Biochemist: The target is a DUF4262 domain-containing protein from Actinomycetes.

Target sequence: MNDLQEQAWLDQEDANVRDCVRTYGCFLTYVLAGRKETSTSFCYTTGLFGIGHPELIVFGLSQATAGGLLNLCYARVRDGHDLMPGEIFSFAGAPERVRVEVFPRPGDVLYTANRFYERPDEFSVPAYQLTWDVEGAFPEDAGYPYGPHVQPAPGTFVLDEDDECGCGCGC

Starting minibinder sequence: MSDEELLELYNAAVDATAEGLLDLVEANPDGSLEGTTIDLSMEDNDGDVYESRITVPPRKHRDYKYSVNVTVHVRKR

A model of the two together, with the target as the first chain:
Amino acid sequence: MNDLQEQAWLDQEDANVRDCVRTYGCFLTYVLAGRKETSTSFCYTTGLFGIGHPELIVFGLSQATAGGLLNLCYARVRDGHDLMPGEIFSFAGAPERVRVEVFPRPGDVLYTANRFYERPDEFSVPAYQLTWDVEGAFPEDAGYPYGPHVQPAPGTFVLDEDDECGCGCGC
Amino acid sequence: MSDEELLELYNAAVDATAEGLLDLVEANPDGSLEGTTIDLSMEDNDGDVYESRITVPPRKHRDYKYSVNVTVHVRKR
């Protein structure tokens, strides 16, 4: 992509995000897991900061499940029921419980939200991580069936590096 | 087919498309797929329209090298 094509693409994506936030109240970014065994998928919101609430991020779910969860949380916040760190809740008909935690360093991850609100990484929009259980086990619990990378502890998630570095150089 | 079954099929198609696109991006590291945008939609029996956009962001703006982003929203009729 040349610089003009890249700028045109960014302009279209900026317009799409603006349209979604205006029309639906929030925009969801779902990022597929990379192919490394330690990669995980994640999904985060853009739009809650504009109504006075931290953005939300969730790890390790399918796009359908993550989208459903975040849309339900958006609706709760829109209706005046803020999520609070330490809260554990469930939704009718869903077997999982969800725990709310502060997500440290959102500027490292929530690129679309910070682009939309024109926030530099060091003054990022705030975010909460939503952590789901499996049959009562959260990731720190002995009965949790998945690896620690699937739902990283807040503050431990690192985006996959660009492969351009190379080449056994010991960087 | 029920609305629940339609949505399940739609989500499977979105997932298969996004995963297939990620495989192609990994197989074509020259950046030839940067800026790719695939729009999918489905209207259910109630008339609700589900719309998804699957993108390959330019390398400078990826969340990471293998980033394929999916956005989904529902437009009510």

Structural biologist: The structures and the effect of every mutation are computational predictions, not measurements.

Biochemist: What does A18L do in the binder's first helix?

Structural biologist: Predicted binding is about the same, so the starting design remains the incumbent. The binder's Ala18 rests against target Leu32, whereas leucine only grazes that residue and target Tyr30. Binder Glu19 loses its contact with Leu32 and a backbone hydrogen bond to target Arg35, while binder Glu26 gains a salt bridge to that arginine. The gains and losses may cancel.

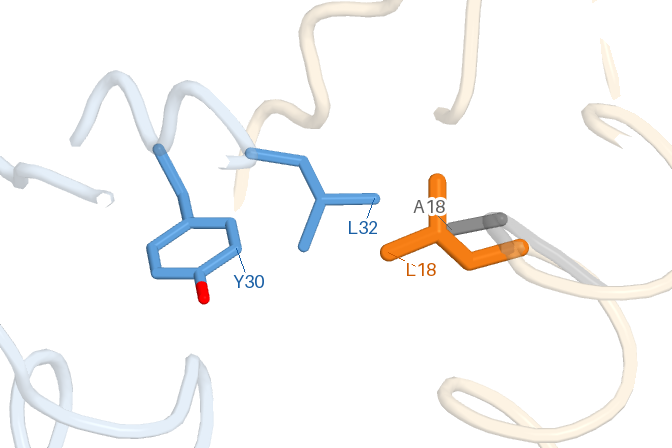
A18L, with the old side chain in gray, the new one in orange, and target Tyr30 and Leu32 in blue. These views use one predicted model apiece and draw its polar contacts as dashes; some don't hold up in repeat predictions, and the text doesn't count them.

Biochemist: What about two loop mutations together, E34I and K65Y?

Structural biologist: The pair makes no appreciable difference to predicted binding, and neither is kept. The binder's Ile34 settles against target Met1, which the glutamate only brushed. Its Tyr65, like the lysine before it, hardly reaches target Asp162. Their separate effects can't be read from this design.

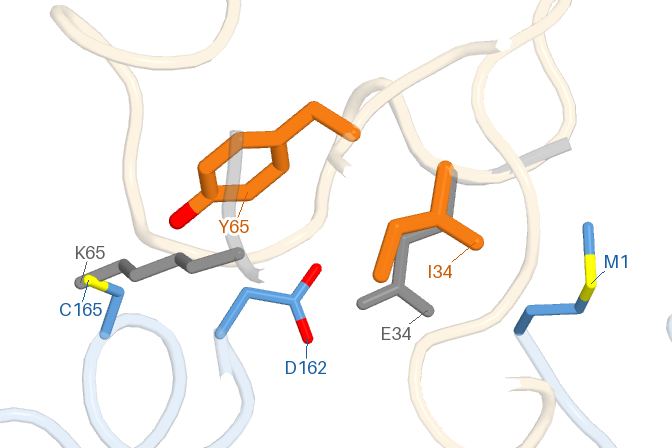
E34I and K65Y near target Met1 and Asp162, with the old binder overlaid on the new pose.

Biochemist: And R59Y, also in a loop?

Structural biologist: The design is predicted to bind about as tightly as the incumbent, which stays. Binder Arg59 skims target Asp162, and the tyrosine skims target Glu6 instead. Exchanging one marginal contact for another probably matters little.

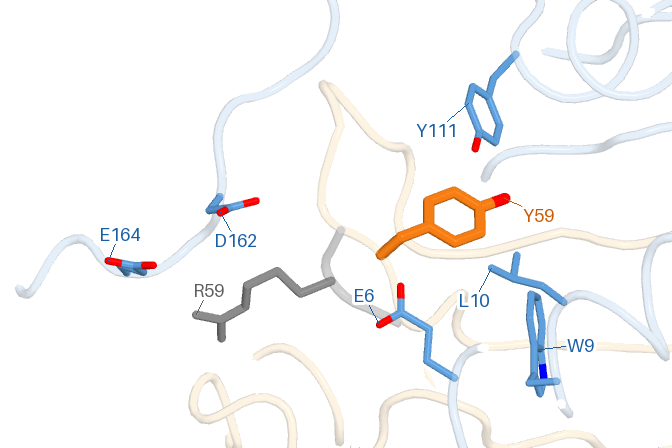
R59Y, with target residues including Glu6, Trp9 and Asp162.

Biochemist: How does T71S fare, in the third strand?

Structural biologist: It is predicted to bind more tightly and becomes the incumbent. Serine keeps threonine's hydroxyl but lacks its methyl group, and both lie against target Phe27. A salt bridge appears elsewhere, between binder Lys65 and target Asp162. That may contribute, but the local contacts don't explain the gain.

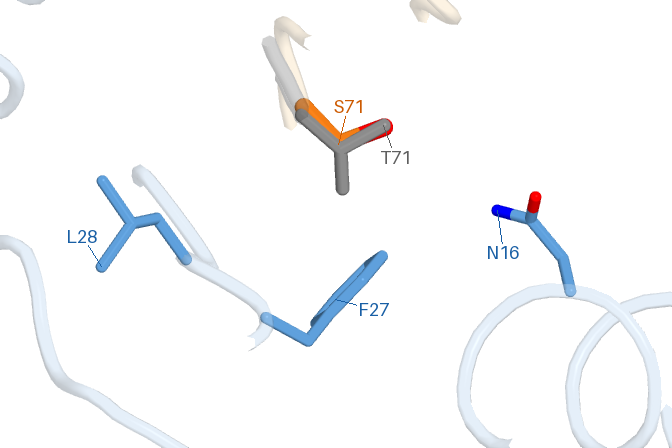
T71S beside target Asn16, Phe27 and Leu28.

Biochemist: What happens next door with V70S?

Structural biologist: Predicted binding is far weaker, so valine stays. The binder's Val70 leans on target Tyr30, and their backbones hydrogen-bond as paired strands do. Serine gives up both interactions and bonds to target Gln63. The backbone bond from binder Val68 to target Leu32 goes too. Valine is nonpolar and favors strands, so I infer that it supports this pairing better than a small polar residue can.

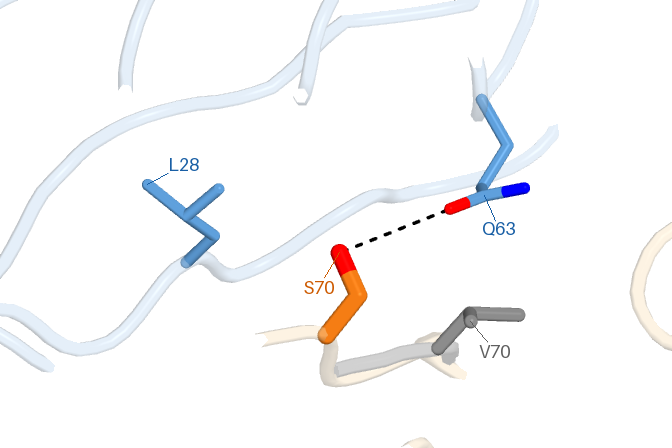
V70S near target Leu28 and Gln63, with the old binder overlaid on the new pose.

Biochemist: And H73K, farther along that strand?

Structural biologist: Predicted affinity is essentially unchanged, and histidine is retained. Binder His73 touches target Cys20, Tyr24 and Phe27. Lysine keeps the first two and adds a hydrogen bond to target Asn16 and a salt bridge to target Asp19. Such polar interactions compete with water, which may be why they bring no net benefit.

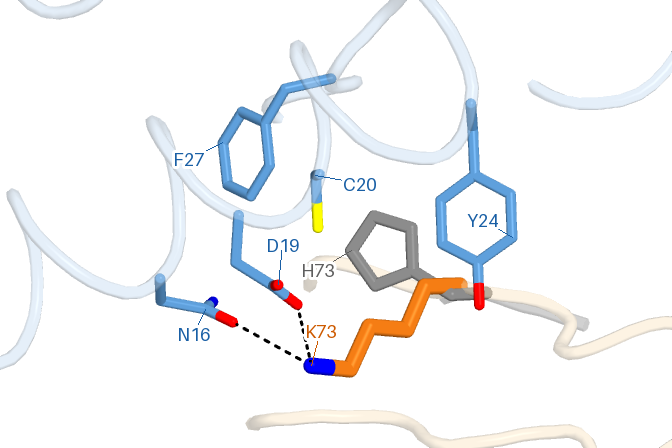
H73K among target Asn16, Asp19, Cys20, Tyr24 and Phe27.

Biochemist: Back in the first helix, what does E19I do?

Structural biologist: This design is predicted to bind more weakly and is set aside. Binder Glu19 lies against target Leu32 and holds target Arg35 through a salt bridge and a backbone hydrogen bond. Isoleucine retains only a glancing contact with Leu32, and binder Leu22 also parts from Arg35. Glutamate's charge and reach seem to suit this spot.

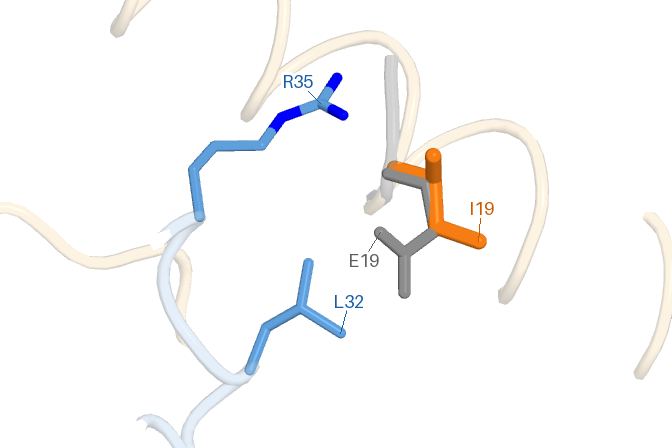
E19I beside target Leu32 and Arg35.

Biochemist: What about A18I?

Structural biologist: Weaker binding is predicted, so alanine stays. Isoleucine still meets target Leu32, but binder Glu19 loses that contact, and both it and binder Glu26 lose hydrogen bonds to target Arg35. Leucine disturbed Glu19 similarly without a penalty, so neither that loss nor size is a full explanation. Isoleucine branches close to the backbone, which may be harder for this helix to accommodate.

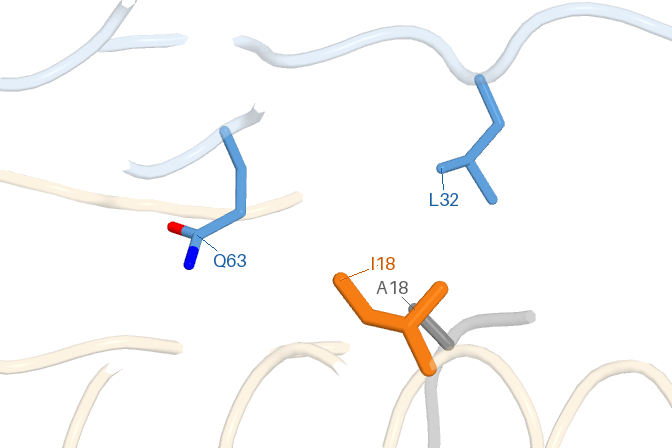
A18I with target Leu32 and Gln63.

Biochemist: And A18S at the same position?

Structural biologist: It comes out level with the incumbent in predicted binding and isn't adopted. Serine sits against target Leu32 as alanine does, plausibly because they are close in size. Nearby, target Gln63 loses a hydrogen bond from binder Asp15 but gains a contact with binder Val14.

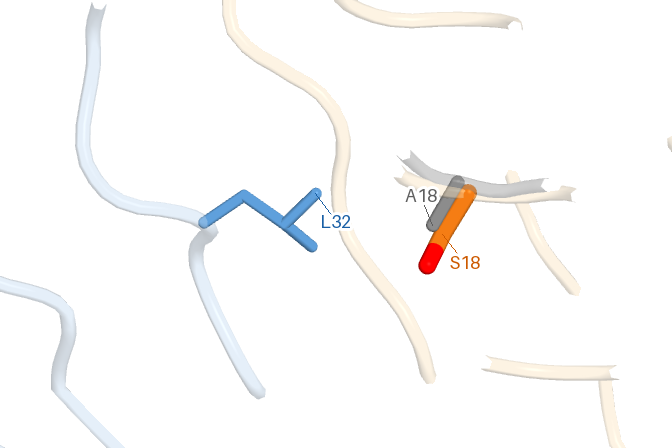
A18S next to target Leu32.

Biochemist: What does L22F do, one helical turn along?

Structural biologist: The design is expected to bind more weakly, so leucine remains. Binder Leu22 nestles against target Leu32 and Arg35. Phenylalanine keeps both and reaches target Gly34 as well, but binder Glu19 and Glu26 lose hydrogen bonds to Arg35. The larger ring appears to gain its contact at its neighbors' expense.

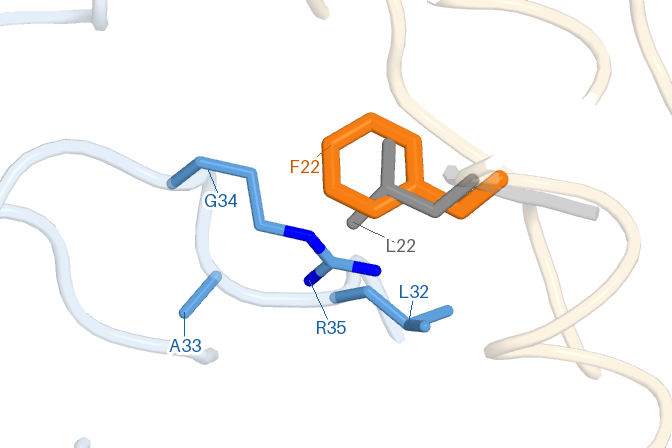
L22F alongside target Leu32, Ala33, Gly34 and Arg35.

Biochemist: How about D63P, in the loop before the third strand?

Structural biologist: Tighter binding is predicted, and D63P joins T71S in the incumbent. Binder Asp63 lies among target Val31, Phe42 and Tyr111, while proline touches target Val31, Phe42 and Leu159. This largely hydrophobic patch probably suits a nonpolar ring better than a carboxylate, and proline may also stiffen the loop. The gain comes despite binder Lys65 losing its salt bridge to target Asp162.

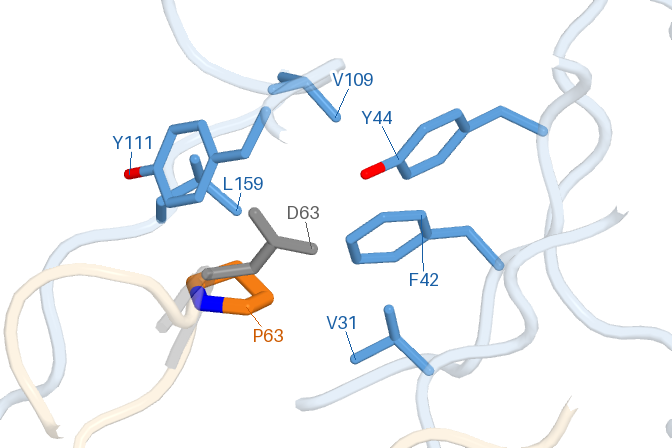
D63P among target Val31, Phe42, Tyr111 and Leu159.

Biochemist: What does V70I do to that incumbent?

Structural biologist: It is predicted to bind more weakly, and the incumbent stands. Isoleucine preserves the backbone bond and side-chain contact with target Tyr30, and also reaches target Leu32 and Gln63. However, binder Pro63 comes away from target Val31 and Phe42, and binder Tyr64 loses its hydrogen bond to the backbone of target Thr40. The added bulk may shift how the loop sits in this design.

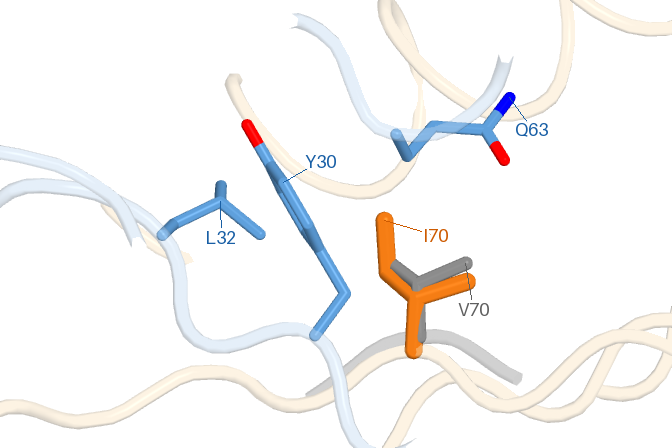
V70I with target Tyr30, Leu32 and Gln63.

Biochemist: And K65N, in the loop?

Structural biologist: Predicted binding weakens, so lysine is kept. In this incumbent, binder Lys65 forms a salt bridge with target Asp163. Asparagine merely brushes the target's Asp160, Glu161 and Asp162. Losing a positive charge beside this acidic stretch could matter, although tyrosine was tolerated here alongside E34I, when the lysine had no salt bridge to lose.

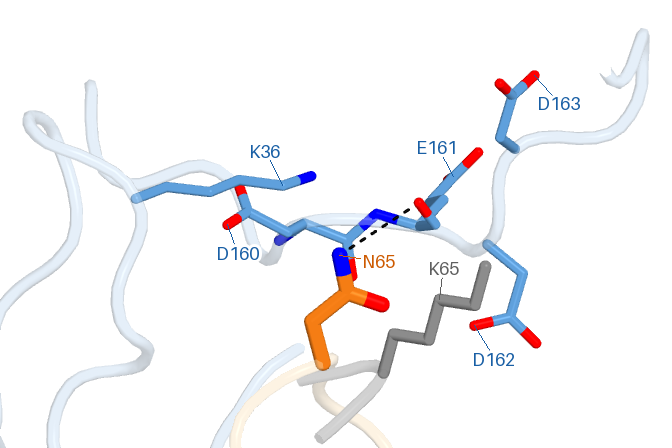
K65N near target Asp160, Glu161, Asp162 and Asp163.

Biochemist: How does E19I fare with the binder's Pro63 in place?

Structural biologist: Here it is predicted to bind far more weakly, and glutamate stays. Isoleucine again gives up the salt bridge and hydrogen bond to target Arg35 and scarcely meets target Leu32. In addition, binder Pro63 leaves target Val31 and Phe42, and binder Tyr64 trades its bond to target Thr40 for others. That loop rearrangement may account for the larger penalty.

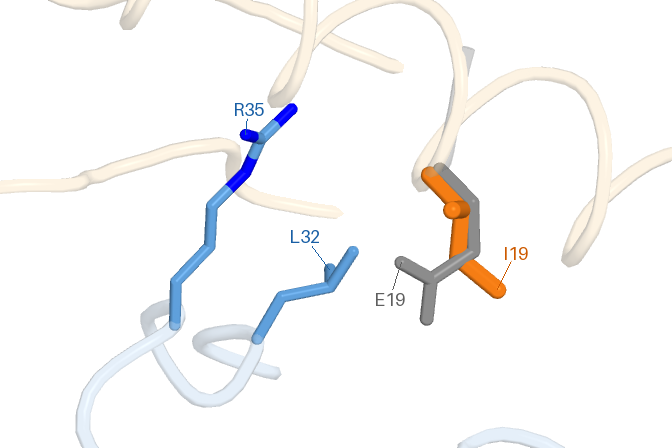
E19I with target Leu32 and Arg35.

Biochemist: What about Y64T in the loop together with H73Y in the third strand?

Structural biologist: Together they weaken predicted binding, and neither is carried forward. Binder Tyr64 contacts target Val31, Phe42 and Phe157 and bonds to the backbone of target Thr40. Threonine exchanges all of that for target Leu159 and Asp160. Binder Tyr73 keeps target Cys20 and Tyr24 but loses Phe27. I suspect the missing aromatic ring in the loop, but neither mutation is assessed alone.

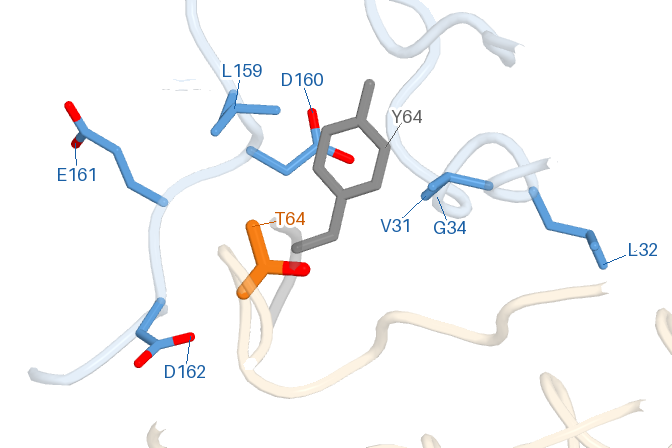
Y64T with target residues including Val31, Leu159 and Asp160.

Biochemist: What happens with P58V, earlier in that loop?

Structural biologist: Much weaker binding is predicted, so proline stays. Both residues touch target Met1, Glu6 and Trp9, and the losses lie elsewhere: binder Pro57 leaves Trp9, binder Lys60 loses its salt bridge to Glu6, and binder Asp15 loses its bond to target Gln63. Proline's constrained backbone probably helps position the surrounding residues.

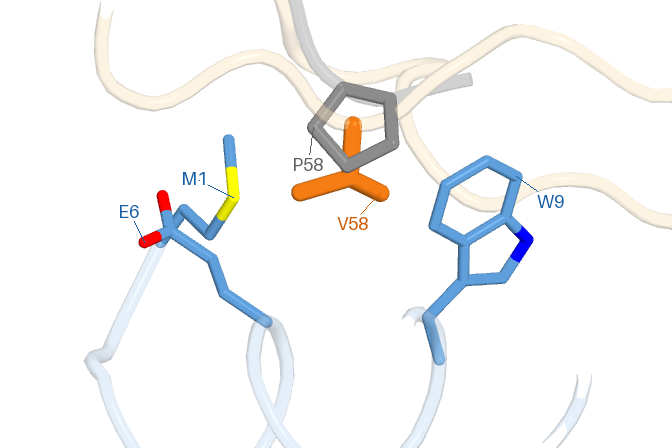
P58V beside target Met1, Glu6 and Trp9.

Biochemist: And V68W, in the third strand?

Structural biologist: The design is predicted to bind far more weakly and is dropped. Binder Val68 fits against target Leu32 and pairs with it backbone to backbone. Tryptophan loses that hydrogen bond and only skims the target strand, while binder Pro63 slips off target Val31 and Phe42. The indole is probably too bulky to let the strands close up.

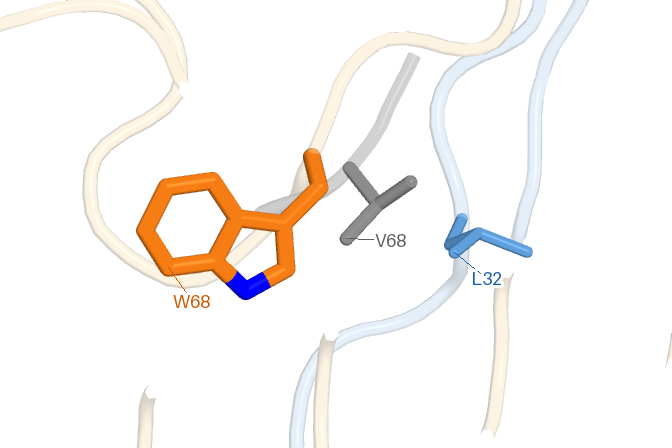
V68W next to target Leu32.

Biochemist: What about V70I combined with V72S, in the same strand?

Structural biologist: The pair is predicted to bind more tightly and is taken into the incumbent. Binder Ile70 keeps valine's interactions with target Tyr30 and adds target Gln63, which binder residue 72 only grazes as either valine or serine. Elsewhere, binder Glu26 gains a contact with target Gly34 and hydrogen bonds with target Lys36, though binder Pro63 loses target Val31 and binder His73 loses target Cys20.

V70I alone weakened predicted binding against the same incumbent, so V72S makes the difference when Ile70 is present. Its own contacts don't explain why, and whether it would help alone is unknown.

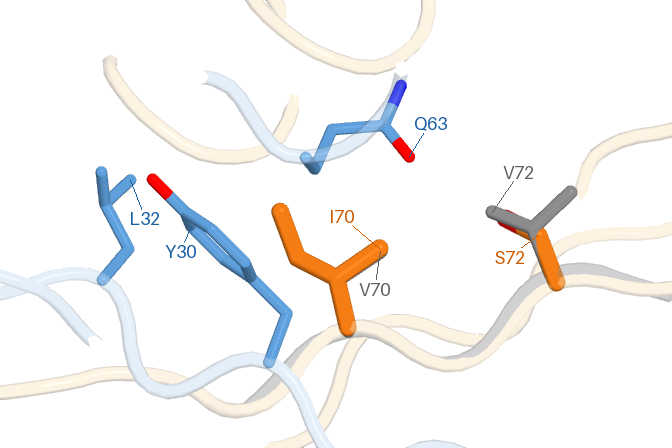
V70I and V72S with target Tyr30, Leu32 and Gln63.

Biochemist: Which design is best overall?

Structural biologist: The one carrying D63P, V70I, T71S and V72S. It is predicted to bind far more tightly than the starting design, and its interface is modelled with confidence.

Its sequence: MSDEELLELYNAAVDATAEGLLDLVEANPDGSLEGTTIDLSMEDNDGDVYESRITVPPRKHRPYKYSVNISSHVRKR

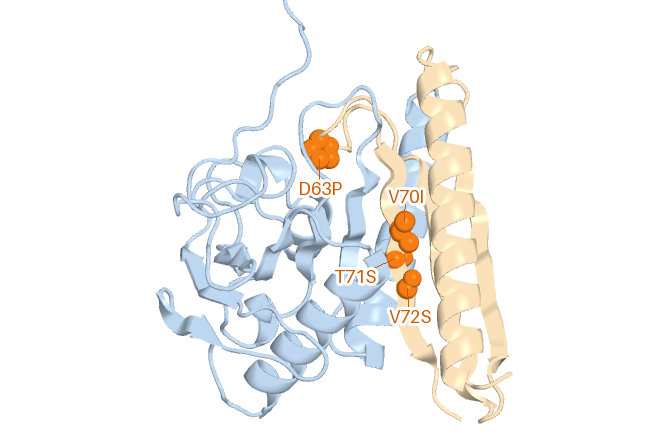
The whole final complex, with the target in pale blue, the binder in pale orange, and side chains that differ from the start as orange spheres.

Biochemist: So what does this target want from a binder?

Structural biologist: The predictions favor a strand that pairs with target Leu32 and Tyr30 through binder positions 68 and 70. Moderately sized, branched, nonpolar residues suit it: valine at 68, and at 70 either valine or, better, isoleucine accompanied by Ser72. Serine is preferred to threonine at 71, against target Phe27.

In the binder's loop, they favor Pro58 by target Trp9, Pro63 and probably an aromatic Tyr64 on the hydrophobic patch around target Phe42, and lysine over asparagine at 65 near the target's acidic tail. In the helix, they favor Leu22 against target Leu32 and acidic residues at 19, 23 and 26 around target Arg35, although Glu19 is not among the best design's main contacts.

The binder changes to avoid are tryptophan at 68, serine at 70, valine at 58, isoleucine at 18 or 19, and phenylalanine at 22. Extra contacts at one position tend not to improve predicted binding when they unsettle the loop or the hydrogen bonds around target Arg35.